The target is the Activator of Hsp90 ATPase homologue 1/2-like C-terminal domain-containing protein from Bacteroidota.

Target sequence: MFEKMSNQDFTLTLLVDRSPSEVFRVIKNVPGWWSGMHGEEFEGKWDNVNDEFSFTAAGGAHYNRQKLVELVPGKKIIWLVTESELSYIVDTDEWVGTQICFELFEEDNGTKIVFTHKGLTPEVECYGSCSVSWTDYLQQRLLKALSSN

Starting minibinder sequence: SLSPSEVPKPFFIAAKKLKEKYYEEKKSILEAGGEDAEERIKELKKSHTIAVNETFRIVKEAGERA

Folding the sequences together gives this model.
């Protein structure tokens, strides 16, 4: 008997000892955490709803463009992927229409960060590499940007 | 910090080869024709997706063992 695997969006939860307001400010500054691993380059803006930016990494193997579609101070940030090219796979534009979502929840000792890439599921061609890449950025770069010094 | 490992390079090379194989097989299906060509391409894409994700897992595990 074969049990079908769950088809869930990629999600990762982080706990940090920073206020939701500080966490929100750091996450909103995209190049401050979505960088430092694969030669990433950014163009655009990430300040206001409807701002757009482009992201290129790994020598051009990954390109995407995102539009900031929801911004609730200290609580939520959502980008919509409007363009994508993952040149190493067949479905080069599979990120288009997906959403990059951060939700923040105040807790006694800081903030719970819930990251979700809505549309990035195990049936997607890049899931293996993209889910590990997200984990690396979030656990290495984002947590470092939130370090208390 | 950047990781000193170039683990993504072997995966990108292998993924490119799988992509080339996918298009060669798709071309063969289309040249052979038949009423079931669309279904055969759908099945090809499913097996390709499995192969890409399995290849990533294998390359990642090999890099961790080295």

Nothing here was measured: the structures and the effects on binding are all computed predictions.

## Mutant 1: P8L and N53Q

Binder P8, in helix 1, only grazes target H38, while N53, in helix 2, hydrogen-bonds to the target backbone at V124 and G128. The pair is predicted to boost binding, and both substitutions enter the parent sequence, the base for subsequent mutants.

L8 rests against target H38 and S129, Q53 bonds to the backbone of P122 and V124, and binder T49 gains contact with target E125. Replacing proline may steady the helix and improve packing, though this mutant alone cannot apportion credit.

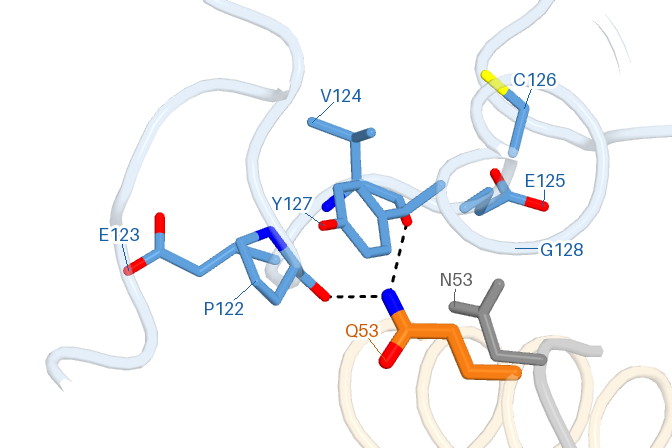
N53Q beside target P122 through G128, with the old side chain gray, the new one orange and target residues blue. Here and below, any dashes link polar atoms that lie close in one sampled model; the description keeps to bonds found in a majority of the models.

## Mutant 2: L8V

Binder L8 touches target H38 and S129. Shortening it to valine leaves predicted binding about the same, so the parent sequence keeps leucine. V8 reaches only H38, suggesting that the S129 contact adds little.

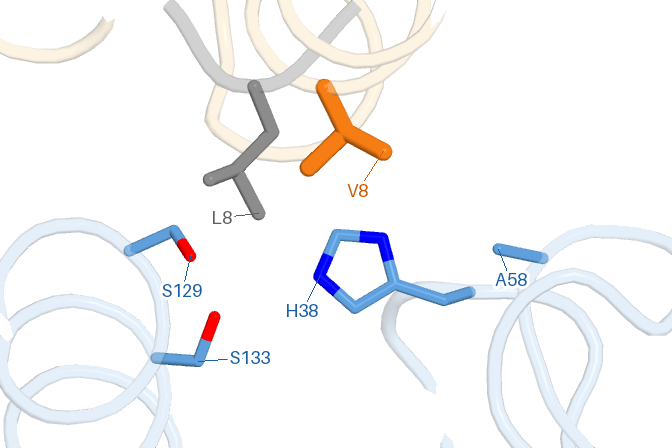
L8V with target H38, A58, S129 and S133.

## Mutant 3: V52A and F56Y

In helix 2, V52 brushes target E125, and F56 lies across target G128, S129 and V132. These substitutions are predicted to diminish binding and are dropped.

A52 contacts E125, but Y56 loses G128, and target E125 loses its salt bridge to binder K45 and its contact with T49. Either the smaller alanine or the added hydroxyl might shift how the helix sits.

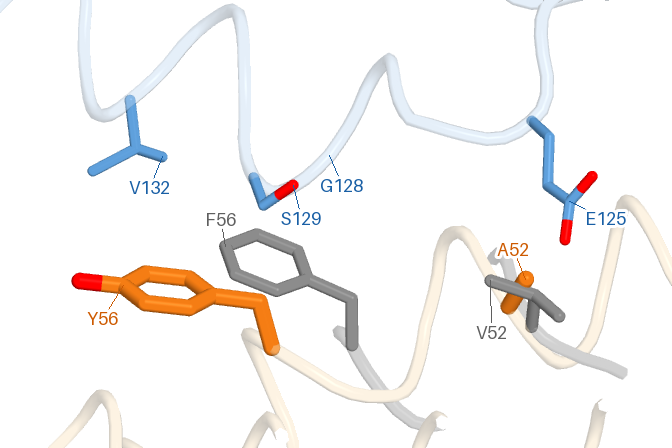
V52A and F56Y with target E125, G128, S129 and V132.

## Mutant 4: L8V and Q53N

Binder L8 meets target H38 and S129, and Q53 bonds to the target backbone at P122 and V124. Predicted binding holds steady, and the parent sequence stays.

V8 keeps only H38, while N53 bonds to V124 and G128 again. This mutant differs from the starting binder only by P8V, so the first gain probably came from replacing proline.

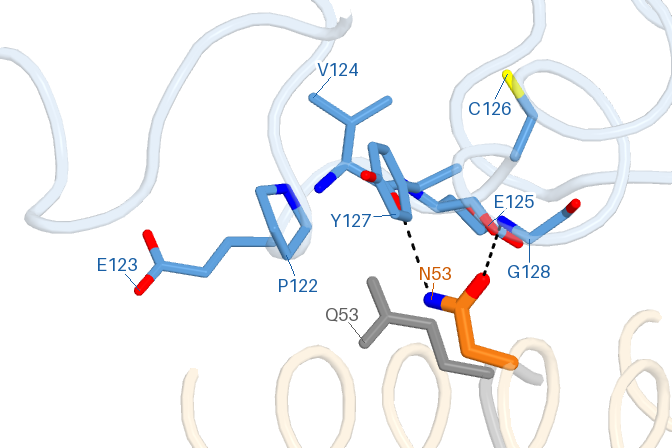
Q53N alongside target P122 through G128.

## Mutant 5: F11M and K45D

Binder F11 sits against target Y88 and S129. Binder K45 touches target V90 and forms salt bridges with D91 and E125. No appreciable change in binding is predicted, and neither substitution is kept.

M11 retains S129, while D45 has no lasting contact. Binder L8 gains target V132 and S133, and F56 trades target V132 for C126. That repacking may offset the lost salt bridges, or they may contribute little.

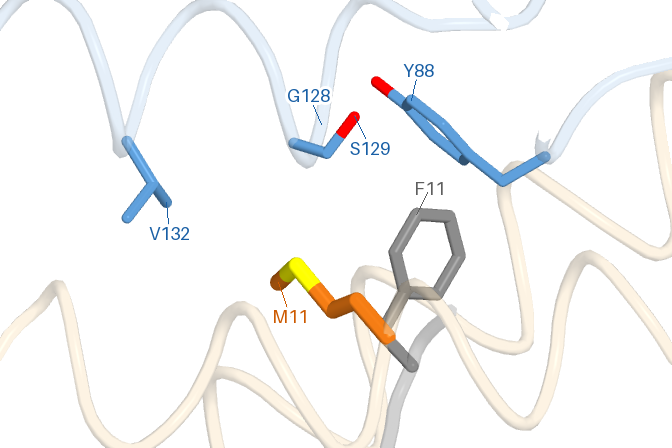
F11M with target Y88, G128, S129 and V132.

## Mutant 6: Y23W and K45E

Binder Y23 and K45 both contact target V90, and the lysine also pairs with D91 and E125. The combination is predicted to diminish binding, so the parent sequence stands.

W23 hardly reaches V90, and E45 has no stable partner. Charge reversal near two acids looks unfavorable, but K45D was tolerated in mutant 5, so poorer packing by tryptophan may matter too.

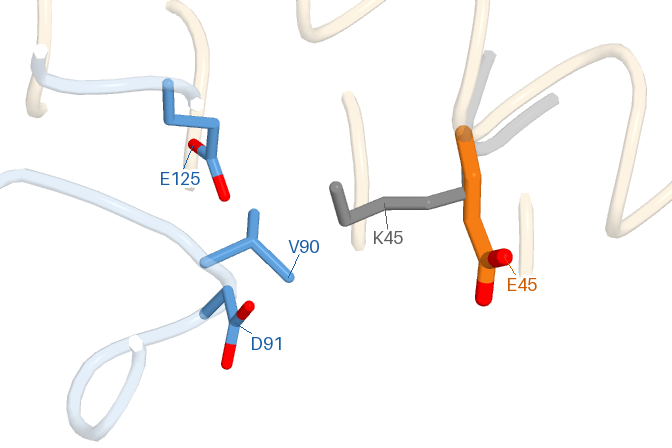
K45E near target V90, D91 and E125.

## Mutant 7: L8H and F12I

In helix 1, L8 contacts target H38 and S129, while F12 spans target A58, A61 and Y88. Together the substitutions are predicted to boost binding, and both join the parent sequence.

H8 touches H38, I12 touches Y88, and binder K45 adds packing against target E125. Both substituted positions lose partners, so the contacts do not readily explain the gain.

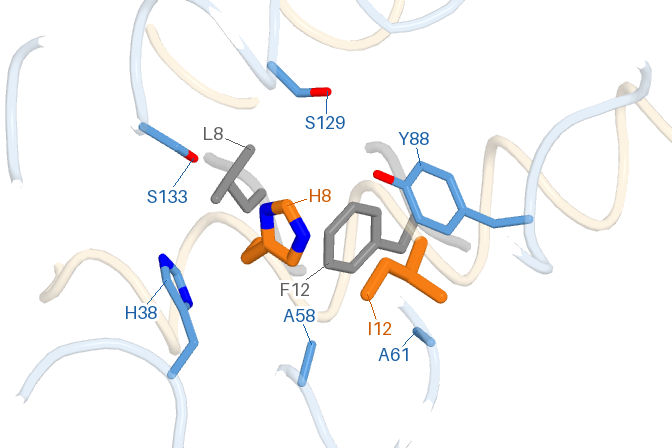
L8H and F12I with target H38, A58, A61, Y88, S129 and S133.

## Mutant 8: F11D and K60R

Binder F11 lies against target Y88 and S129, and K60 leans on target V132. This mutant is predicted to diminish binding sharply and is discarded.

The binder can no longer be placed reliably, so there are no new contacts to interpret. A plausible cause is the cost of burying aspartate where a phenyl ring sat, although K60R may contribute.

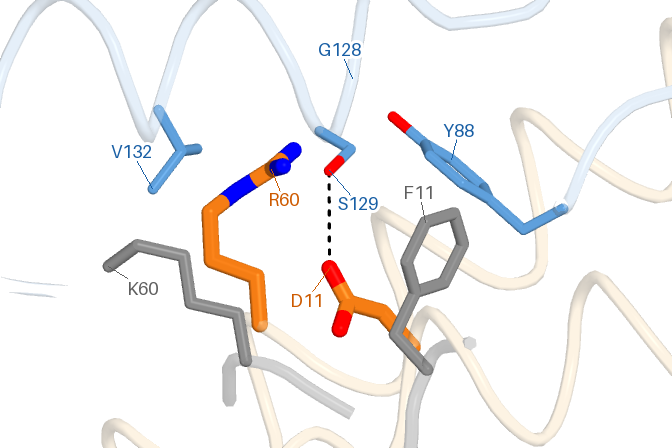
F11D and K60R with target Y88, G128, S129 and V132.

## Mutant 9: P10I

Binder P10 sits in helix 1 without any persistent target contact. Isoleucine here is predicted to boost binding and is carried into the parent sequence.

I10 has no persistent contact either, so the benefit is probably indirect. Proline lacks the backbone NH needed for helical hydrogen bonding, and replacing it may steady the turn that presents binder F11 and I12.

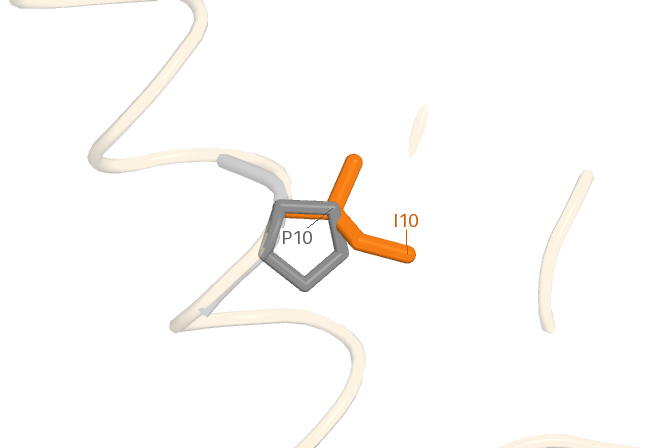
P10I, with no target residue near enough to draw.

## Mutant 10: S5H and Y22M

Binder S5 skims target M37 and H38, while Y22, farther along helix 1, rests on target V90. The pair is predicted to diminish binding greatly, and neither is retained.

H5 packs and hydrogen-bonds with H38, and M22 still touches V90. However, binder K45 loses V90 and both salt bridges. Either substitution might reseat the binder at a cost that the new hydrogen bond cannot repay.

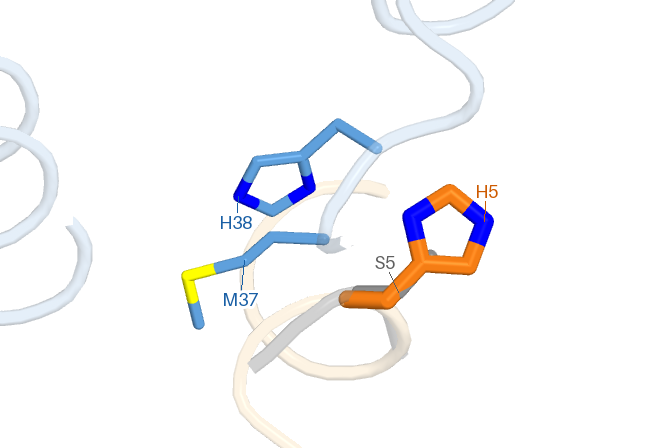
S5H beside target M37 and H38.

## Mutant 11: A15I and F56L

Binder A15 sits against target Y88, and F56 covers target G128, S129 and V132. Changing both is predicted to diminish binding severely, leaving the parent sequence as it is.

No trustworthy bound arrangement emerges. Branched isoleucine may crowd Y88 where a methyl group fitted, or leucine may cover the G128 surface less well than a flat ring.

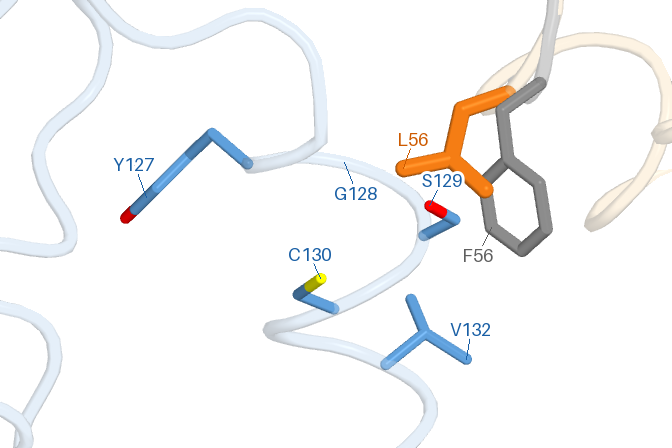
F56L laid onto the earlier design's pose, with target Y127, G128, S129, C130 and V132.

## Mutant 12: I12F and Q53N

Binder I12 touches target Y88, and Q53 bonds to the target backbone at P122 and V124. Restoring both starting residues makes little difference to predicted binding, so I12 and Q53 remain.

F12 regains target A58 and A61, N53 bonds to V124 and G128, and binder V52 contacts target E125. Both positions appear permissive, hinting that L8H mattered more than F12I in mutant 7.

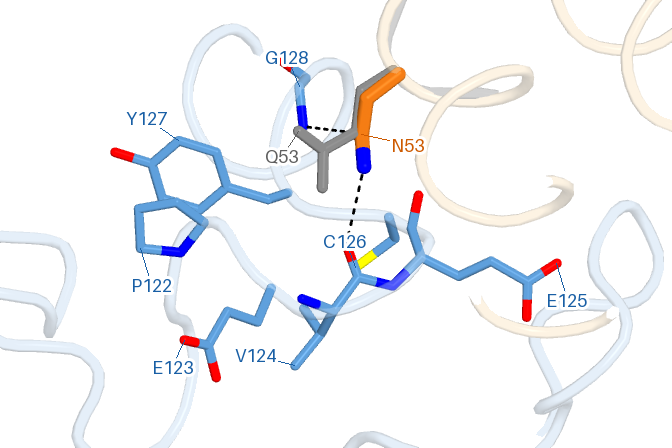
Q53N with the target stretch from P122 to G128.

## Mutant 13: Y22K

The ring of binder Y22 rests on target V90. Lysine alone is predicted to diminish binding dramatically and is not adopted.

The binder docks differently, with K22 forming salt bridges to target D91 and D93 and packing against D93. Those charge pairs apparently cannot replace aromatic packing on V90, which may help set the binder's orientation.

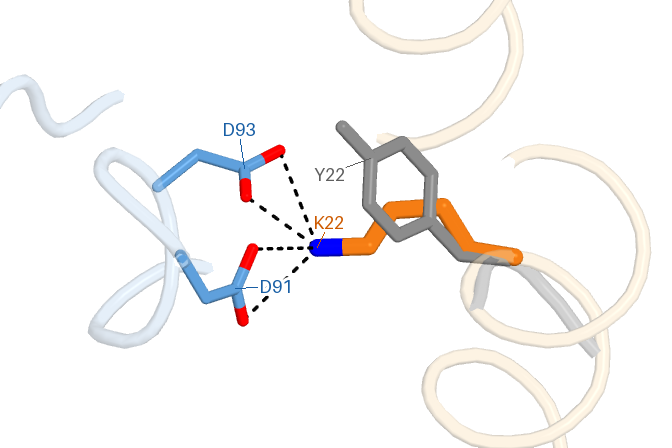
Y22K with target D91 and D93, the old binder laid onto the new pose.

## Mutant 14: K16R and T49D

Binder K16 contacts target Y88, and T49 contacts target V124 and E125. Predicted binding is essentially unchanged, and the parent sequence takes neither substitution.

R16 keeps Y88 and adds a hydrogen bond to target S87. D49 still touches E125 but brings negative charge close to it and target D91, while binder H48 loses its E125 packing. The gain and the penalties may cancel.

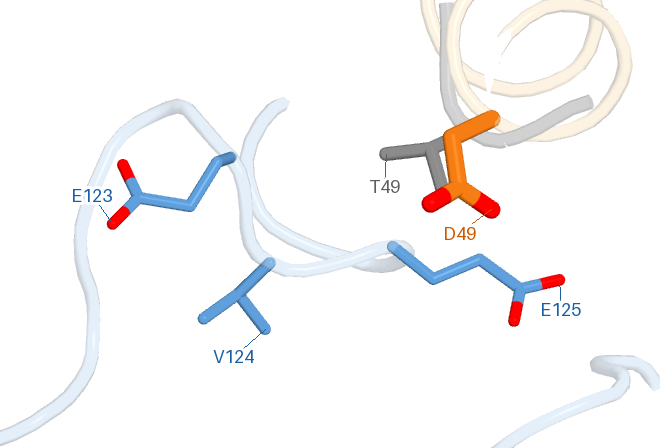
T49D near target E123, V124 and E125.

## Mutant 15: H8Y and F56N

In the current parent sequence, H8 touches target H38 and hydrogen-bonds to S133, while F56 covers target G128, S129 and V132. The pair is roughly neutral for predicted binding and is not carried forward.

Y8 contacts target H38, A58 and Y88, hydrogen-bonding to the last. N56 loses V132 but keeps G128 and S129 and bonds to the G128 backbone. Binder V52 replaces T49 against target E125. The new interactions may compensate for the missing phenyl ring.

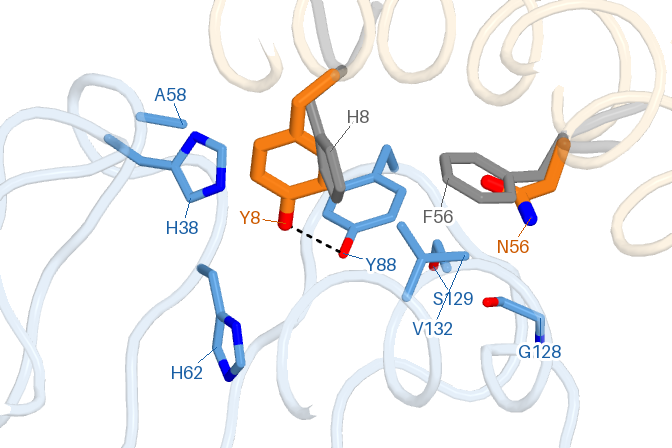
H8Y and F56N with target H38, A58, H62, Y88, G128, S129 and V132.

## Mutant 16: F11N and K19R

Binder F11 contacts target Y88 and S129. Binder K19 lies along target I89 and V90 and hydrogen-bonds to the backbone of S87 and I89. These substitutions are predicted to diminish binding steeply and are dropped.

N11 merely grazes S129, and R19 keeps I89 and adds Y88 but loses S87 and V90. Binder P4, V52 and F56 gain contacts, while H8, Y23 and H48 lose some. Polarity at position 11 is again suspect, though arginine may also fit this loop poorly.

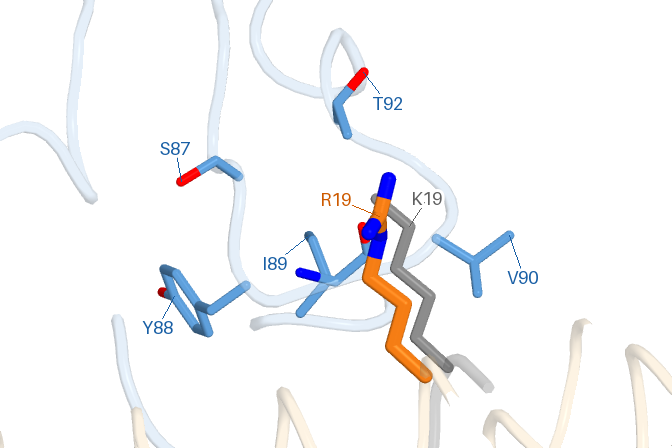
K19R with target S87, Y88, I89, V90 and T92.

## Mutant 17: F11H and K60R

Binder F11 meets target Y88 and S129, and K60 touches target V132. This pairing is predicted to diminish binding, so the parent sequence stays.

H11 makes only glancing contact with Y88 and S129, and binder H8 loses its bond to target S133. R60 keeps V132 and adds a salt bridge to target D136. Mutant 8 also carried K60R and fell further, suggesting that histidine replaces the hydrophobic ring better than aspartate does.

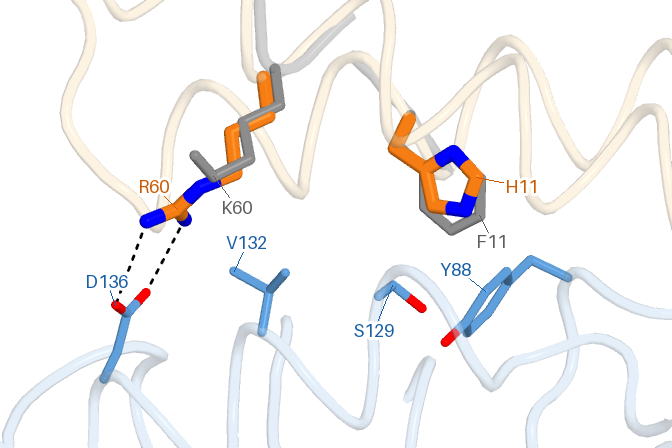
F11H and K60R with target Y88, S129, V132 and D136.

## Mutant 18: Y22E and E54D

Binder Y22 contacts target V90, whereas E54 in helix 2 has no regular target partner. The mutant is predicted to diminish binding heavily and is set aside.

The binder sits differently, with E22 near the like charges of target D91 and D93, and D54 still unengaged. Since lysine at position 22 also fared badly, losing the ring probably matters beyond any repulsion.

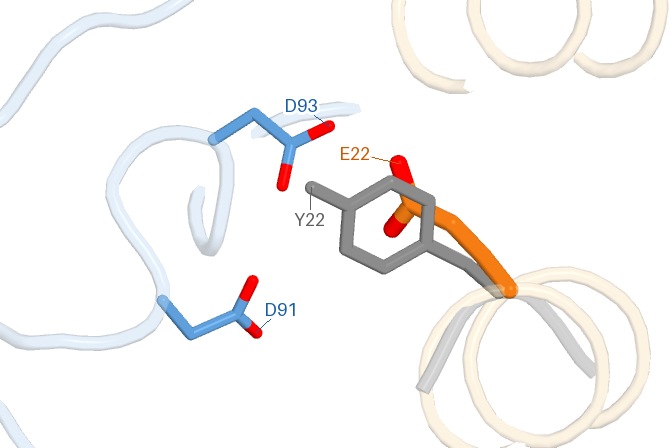
Y22E with target D91 and D93, the old binder superimposed on the new pose.

## What the predictions favor

The best design is mutant 9, which carries P8H, P10I, F12I and N53Q relative to the start. Together these are predicted to boost binding greatly, with a confidently modelled interface.

Final sequence: SLSPSEVHKIFIIAAKKLKEKYYEEKKSILEAGGEDAEERIKELKKSHTIAVQETFRIVKEAGERA

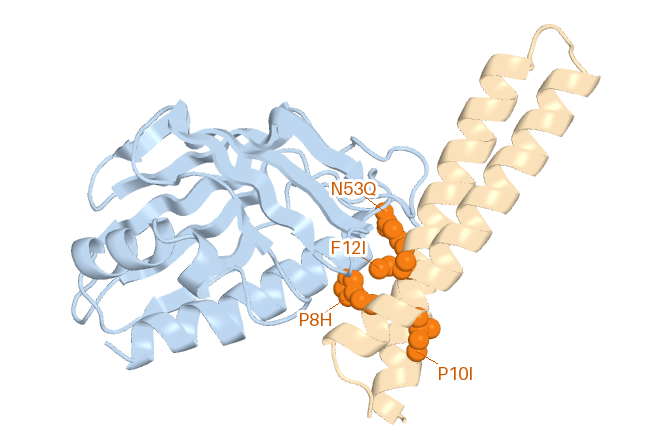
The whole final complex, with the target pale blue, the binder pale orange and side chains that differ from the start as orange spheres.

The predictions favor a binder whose first helix packs against target Y88 and V90. That means tyrosine at binder position 22 and a hydrophobic residue at 11, where methionine is tolerated in place of phenylalanine. Small A15, backbone-bonding K19 and Y23 are worth keeping, although each was changed only in a pair. Position 12 accepts isoleucine or phenylalanine, and histidine suits position 8 beside target H38.

On helix 2, binder K45, H48 and T49 meet the acidic patch around target E125, though the salt bridges are not indispensable. Either glutamine or asparagine at 53 can bond to the target backbone. Binder F56 covers target G128, S129 and V132, with asparagine tolerated there alongside H8Y.

The predictions argue against proline at binder positions 8 and 10, polar or charged residues at 11, and either charge at 22. They also caution against trading packing on target Y88 or V90 for an extra salt bridge.